Q: The target is a copper chaperone from Hymenobacter, possibly just one domain of it, and the binder is a 65-residue minibinder.

Target: MPPDTPAPSPTQLIRYVLQIGNMPDNDSIGRVRELLAGLGLLVDQVGIGQAEVAVAQGTNPGPEGIRQALEGNGFRLEACTAQPG

Starting binder: NPLPEKYLQSEETTRRVIRPFRRYIAELARSGSPEDRRDAREIERYLERWIRRNAAERAAARAAQ

Modelled complex:
Amino acid sequence: MPPDTPAPSPTQLIRYVLQIGNMPDNDSIGRVRELLAGLGLLVDQVGIGQAEVAVAQGTNPGPEGIRQALEGNGFRLEACTAQPG
Amino acid sequence: NPLPEKYLQSEETTRRVIRPFRRYIAELARSGSPEDRRDAREIERYLERWIRRNAAERAAARAAQ
């Protein structure tokens, strides 16, 4: 009898590319950066309308968690693309 | 042109993000699996590069004041 396949390891670094609506000015860059970091994301880049972040699988809030945080703060998550790590 | 410091992540928030990443890296390093140890090294390299970039952005913002 073969051994059970181990559960997927929480070992992957997951990258998200976000398209973000309702960023009217440069102050929004700082607010979005702090918001994403507060979710446990490593923020690689934030610009008007877009962000690139990374997260370890064990601390990942998921696209819905990102959406809720952004939309709860007056921004809009227009797209969230996960990239294999 | 570097971003003004107010657009950068606060040092307190930076430390709060780093702590769980380091805890996770340590767990992977202890697992005994070669895949987990490789992933631990990859995530650590990513975190170290991220920390350097964050520090460089803050230094550039201070120099521009």
């Amino acid at each position: 009898m073969p051994p059970d396949t181990p559960a997927p390891s929480p070992t992957q670094l997951i990258r998200y590319v976000l398209q973000i609506g309702n960023m009217p000015d440069n102050d929004s860059i700082g607010r979005v950066r702090e918001l994403l970091a507060g979710l446990g994301l490593l923020v690689d880049q934030v610009g008007i309308g877009q962000a690139e972040v990374a997260v370890a699988q064990g601390t990942n809030p998921g696209p819905e968690g990102i959406r809720q945080a952004l939309e709860g703060n007056g921004f809009r998550l227009e797209a969230c693309t996960a990239q294999p790590g | 042109n570097p971003l003004p410091e107010k657009y950068l992540q606060s040092e307190e928030t930076t430390r709060r993000v780093i702590r769980p990443f380091r805890r996770y890296i340590a767990e992977l390093a202890r697992s005994g699996s070669p895949e987990d140890r490789r992933d631990a090294r990859e995530i650590e390299r990513y975190l170290e590069r991220w920390i350097r970039r964050n520090a460089a952005e803050r230094a550039a913002a201070r120099a521009a004041q």

Where do they meet?

A: The site spans a helical stretch of the target from Asn26 to Gly38, strand residues including Leu42 and Ala56, and neighboring loops. The binder covers it with its N-terminal loop and two helices. All structures and binding outcomes here are computed, and none has been measured.

Q: Would Leu3→Ile be a step backward for this binder?

A: No, the prediction is more like standing still. In the binder's loop, Leu3 only grazes target Ile29 and Arg33, and isoleucine makes no lasting contact, so little seems at stake. The starting design stays.

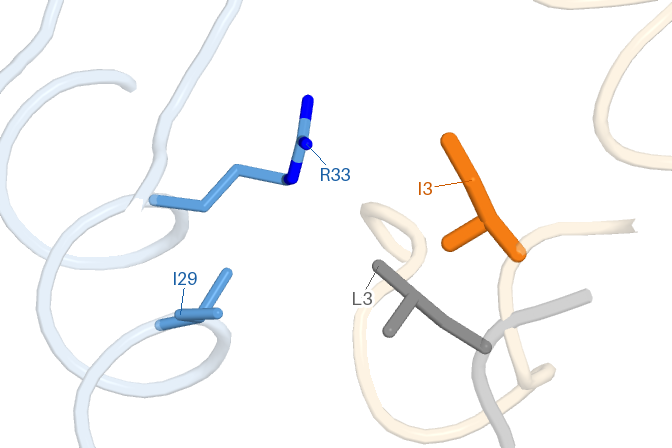
Leu3→Ile is shown with the old side chain in gray, the new in orange, and target Ile29 and Arg33 in blue. Dashes in these pictures mark polar contacts in a single prediction; the text follows the consensus of the predictions, so the two can differ.

Q: Is the Tyr7→Gln variant affinity-enhancing, affinity-reducing or neutral?

A: Affinity-enhancing, as modelled, and it is carried forward. Loop residue Tyr7 rests against target Asp27 and hydrogen-bonds to it. Glutamine instead lies against target Ile29 and makes a backbone hydrogen bond with Arg33, while binder Ser10 gains a hydrogen bond to target Glu34. The slimmer side chain may let the loop settle better along the target helix.

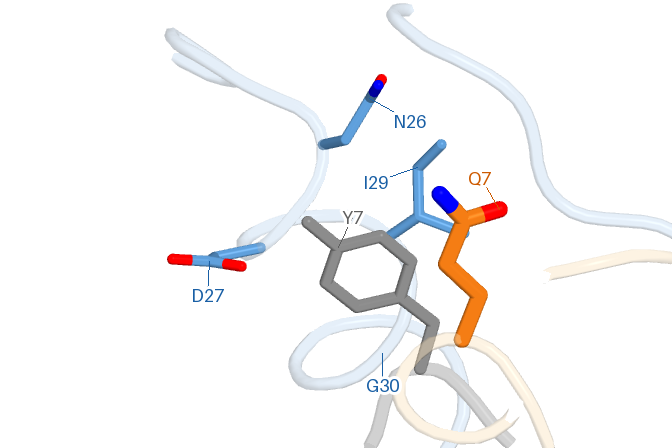
Tyr7→Gln is shown with target Asn26, Asp27, Ile29 and Gly30.

Q: In which direction does Ser10→Lys shift affinity?

A: Sharply downward, by prediction. Binder Ser10 hydrogen-bonds to target Glu34 through both backbone and side chain. Lysine offers a complementary charge but may be too long for this spot. The variant cannot be placed reliably, so its contacts are unknown.

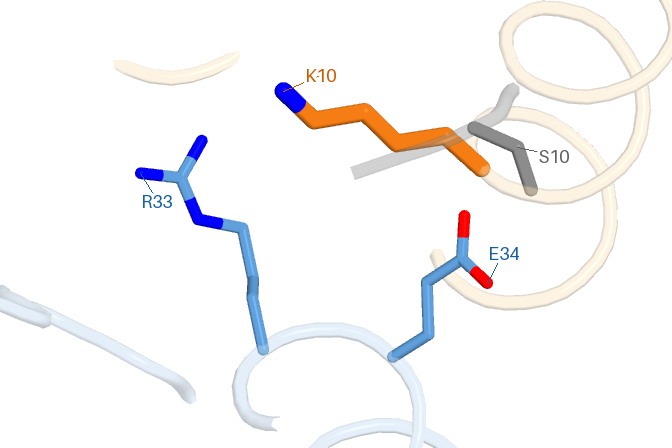
Ser10→Lys is shown with target Arg33 and Glu34.

Q: Does Ser10→Asp improve binding?

A: No, predicted binding worsens, and the pose is uncertain. Aspartate cannot donate a hydrogen bond as serine's hydroxyl does, and its charge may repel target Glu34.

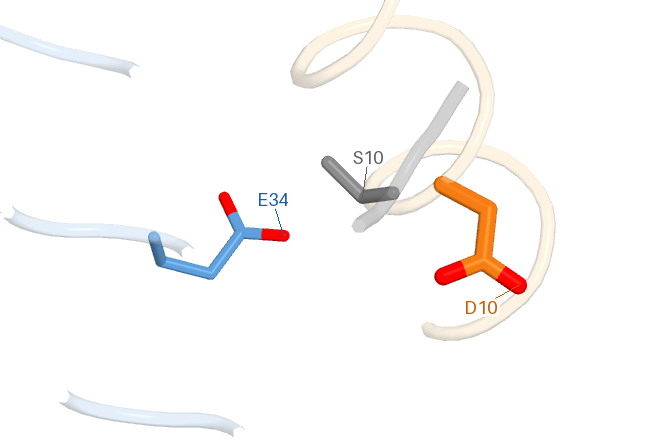
Ser10→Asp is overlaid on the earlier pose beside target Glu34.

Q: Any binding penalty from Arg38→Phe/Ile43→Tyr?

A: Yes, a large predicted penalty. In the binder's second helix, Arg38 has no stable target partner, while Ile43 sits against target Gln12. Tyrosine might crowd that spot, but there is no trustworthy pose, and neither mutation is tested alone.

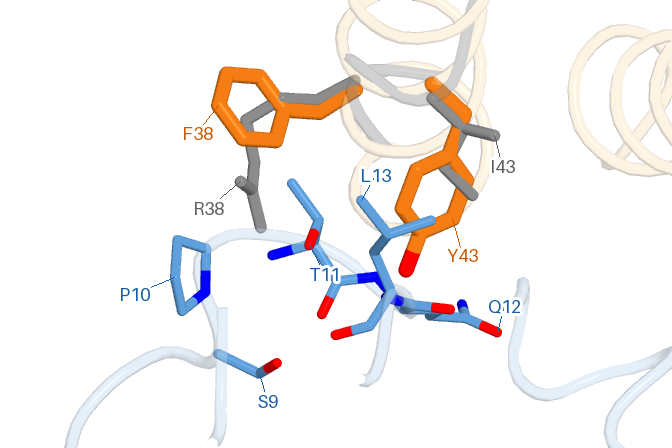
Arg38→Phe/Ile43→Tyr is overlaid on the earlier pose with target residues Ser9 to Leu13.

Q: With Leu8→Gln/Trp50→Lys, is binding increased, decreased or unchanged?

A: Greatly decreased, as computed. Binder Leu8 only brushes target Arg33 and Glu34, whereas Trp50, in the second helix, covers target Leu42 and hydrogen-bonds to the Val43 backbone. Losing that ring is a plausible cause, though the new contacts are unresolved and either mutation could contribute.

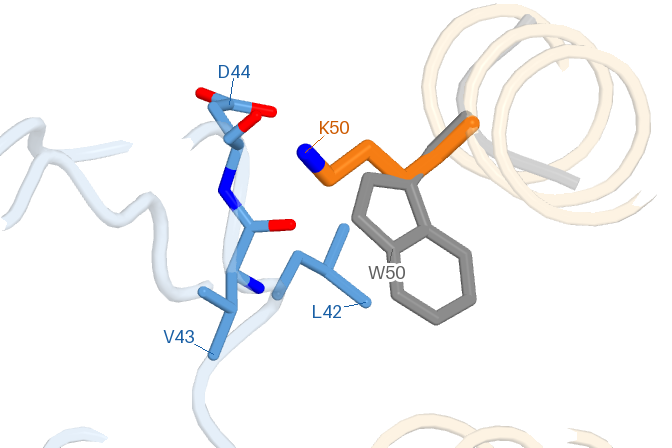
Trp50→Lys is overlaid on the earlier pose with target Leu42, Val43 and Asp44.

Q: Would Ser10→Tyr be a step backward?

A: Yes, binding is expected to worsen, and no dependable pose emerges. Tyrosine keeps a hydroxyl but holds it much farther out. With lysine and aspartate also losing, a small hydrogen-bond donor seems best suited to target Glu34, and binder Ser10 stays.

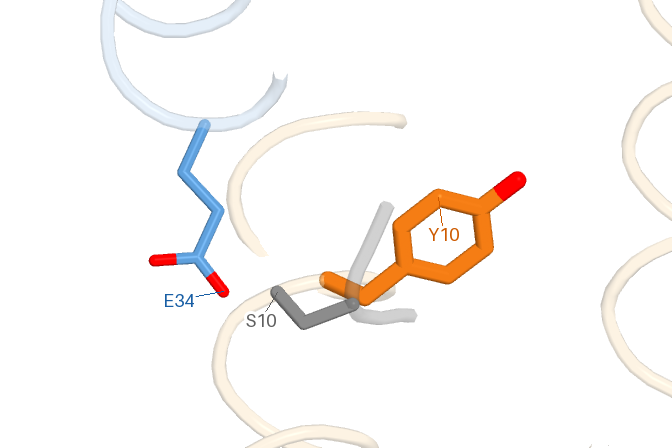
Ser10→Tyr is shown with target Glu34.

Q: How would you classify Leu8→Asp: enhancing, reducing or neutral?

A: Affinity-reducing, in the prediction. Leucine's light touch on target Arg33 and Glu34 disappears. Binder Lys6 also loses its salt bridge to target Asp27, and binder Gln7 lets go of target Ile29 and Arg33. Position 8 may therefore help shape the loop.

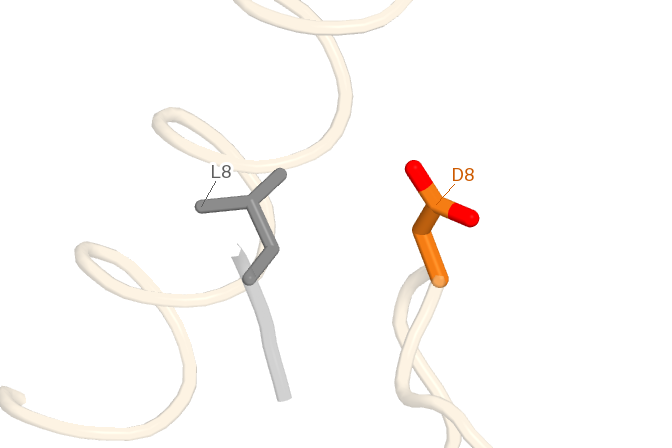
Leu8→Asp is shown with the old binder overlaid on the new pose.

Q: Which way does Phe21→His move affinity?

A: Strongly upward, by prediction, and it joins Gln7 in the best design so far. Phe21, in the binder's first helix, lies against target Leu42, Val55 and Ala56. Histidine keeps those contacts and adds a hydrogen bond to the Ala56 backbone, which phenylalanine's ring cannot make. That probably helps, as may new packing of binder Glu42 on target Pro10 and binder Ile43 on target Ala56.

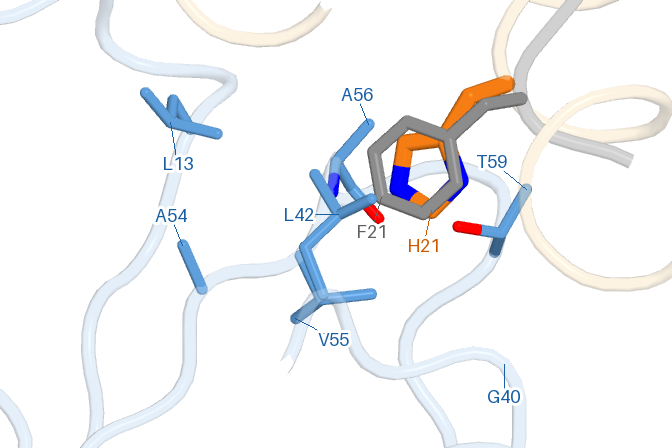
Phe21→His is shown with target residues including Leu42, Val55 and Ala56.

Q: Does Tyr24→His improve binding?

A: No, modelled binding gets worse. At this first-helix position, both residues hydrogen-bond to target Gln12 and touch Ala56 and Gly58. Histidine, however, stops packing against Gln12, and binder Asp39 loses its hydrogen bond to that residue. The larger tyrosine may hold Gln12 in place.

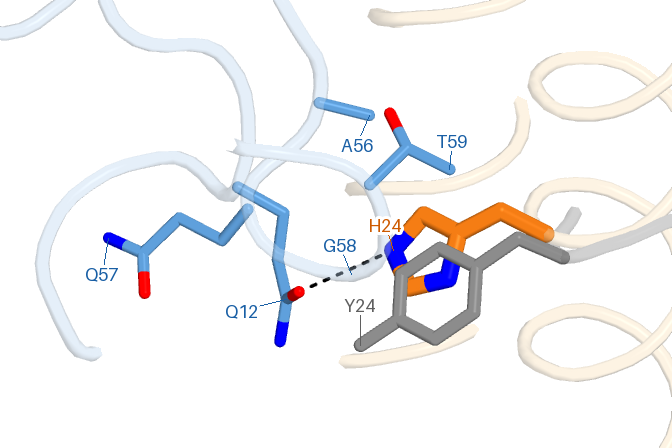
Tyr24→His is shown with target residues including Gln12, Ala56 and Gly58.

Q: Any penalty from Leu3→Ile/Gln9→Ala?

A: None; it's a predicted bonus, and both mutations are kept. Binder position 3 skims target Arg33 either way. Ala9 retains glutamine's contact with target Arg33 but not Ala37, and binder Val17 gains one with target Leu41. The earlier neutral result for Leu3→Ile points toward alanine, but that was in a different background, so the credit remains uncertain.

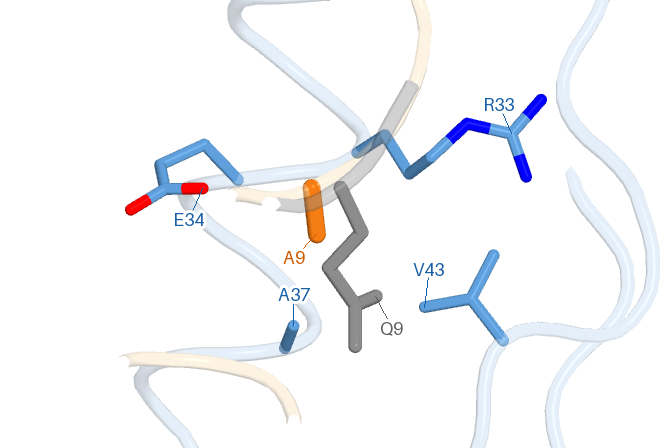
Gln9→Ala is shown with target Arg33, Glu34, Ala37 and Val43.

Q: Does Glu27→Arg leave binding increased, decreased or unchanged?

A: About unchanged, as computed, so Glu27 stays. Neither side chain at this first-helix position steadily engages the target, which probably explains why reversing the charge matters so little.

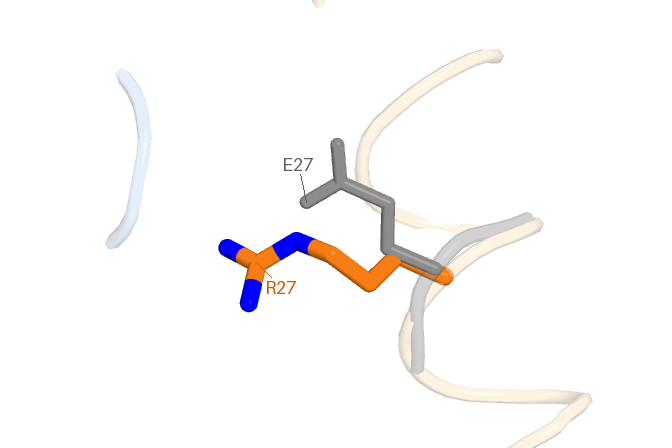
Glu27→Arg is shown with no target residue close enough to draw.

Q: Would Ala9→Asn set the binder back?

A: Yes, predicted binding worsens greatly. Position 9 loses its contact with target Arg33, and binder Lys6 and Gln7 lose theirs with target Asp27, Ile29 and Arg33. Size alone is an unlikely cause, since the larger glutamine is accommodated here. Asparagine may favor a different loop conformation.

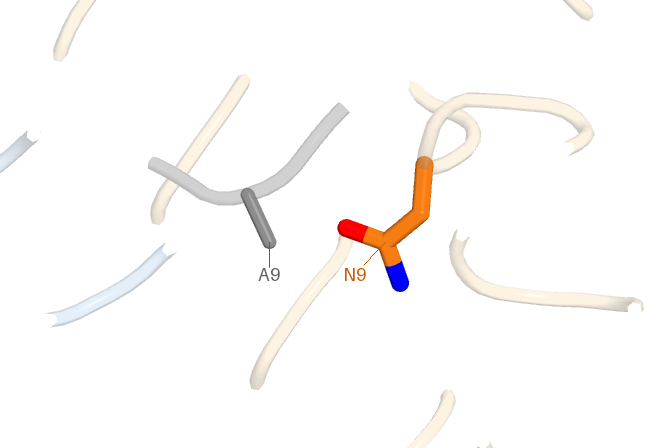
Ala9→Asn is shown with the old binder overlaid on the new pose.

Q: Is Ile3→Val/Leu47→Phe affinity-enhancing, affinity-reducing or neutral?

A: Strongly affinity-reducing, as modelled. Valine gives up a faint contact with target Arg33, while Phe47, in the second helix, meets target Leu42 as leucine does. Elsewhere, binder Val17, His21 and Asp36 lose contacts with target Leu41, Ala56 and Gln12, respectively. The bulkier ring may shift the helices, though the two mutations' effects cannot be separated.

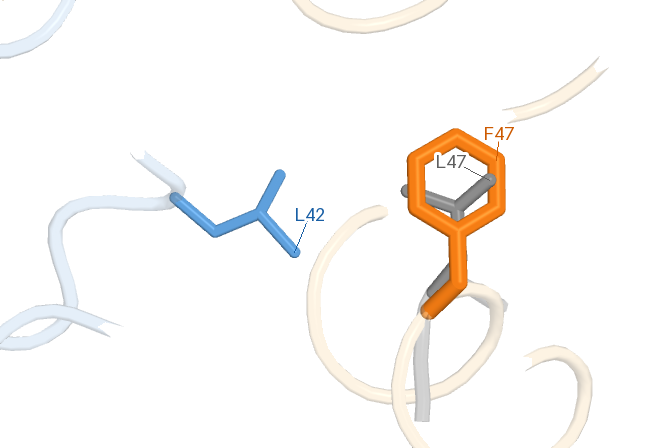
Leu47→Phe is shown with target Leu42.

Q: In which direction does Pro20→Gly shift affinity?

A: Upward, by prediction, and it is carried forward. Both residues make only glancing contact with target Thr59. Binder Asp39 gains a hydrogen bond to target Thr11, while binder Val17 parts from target Leu41. Removing proline may relax the first helix, but the contacts give no clear explanation.

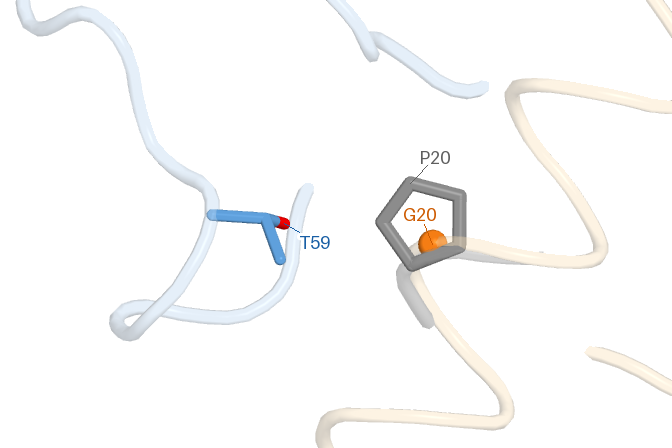
Pro20→Gly is shown with target Thr59.

Q: Does Arg38→Met improve binding?

A: No, it's predicted to be roughly neutral, so Arg38 stays. This second-helix arginine scarcely reaches target Thr11, and methionine finds no regular partner, suggesting that the charge adds little.

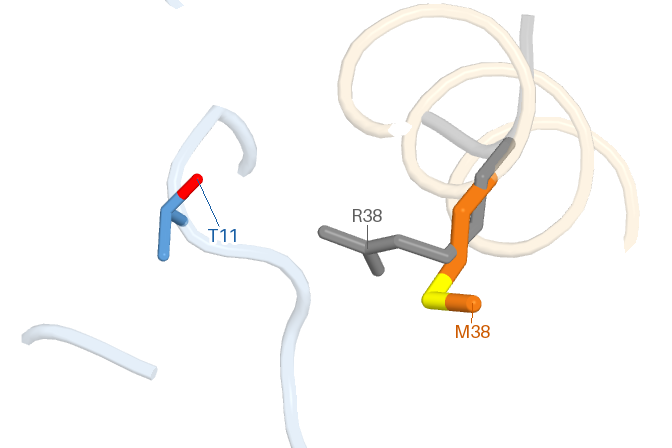
Arg38→Met is shown with target Thr11.

Q: Which design is best overall?

A: The one carrying Leu3→Ile/Tyr7→Gln/Gln9→Ala/Pro20→Gly/Phe21→His. It is predicted to bind far better than the starting design, with a confidently modelled interface.

Final binder: NPIPEKQLASEETTRRVIRGHRRYIAELARSGSPEDRRDAREIERYLERWIRRNAAERAAARAAQ

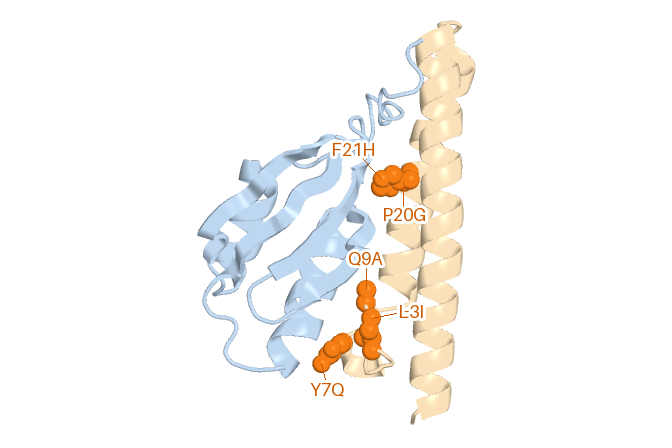
The final complex has the target in pale blue, the binder in pale orange, and side chains that differ from the start as orange spheres.

Q: What does this target want from a binder?

A: The predictions favor a loop fitted along the target helix: a positive Lys6 for target Asp27, Gln7 for target Ile29 and Arg33, Ala9 beside that arginine, and the small hydroxyl-bearing Ser10 for target Glu34, joined by binder Thr13.

They also favor surrounding target Leu42 with nonpolar and aromatic side chains, here binder Val17, Tyr46, Leu47 and Trp50, plus His21, whose ring both packs and hydrogen-bonds to the target's Ala56 backbone. At the edges, binder Tyr24, Asp36 and Asp39 hydrogen-bond to target Gln12, and binder Arg53 pairs with target Asp44.

In the binder, they prefer glycine to proline at 20 and tolerate the single changes at 27 and 38. They disfavor bulk or charge at 10, aspartate at 8, asparagine at 9 and histidine at 24. Tyr43, Phe47 and Lys50 are also suspect, though each appears only alongside another mutation.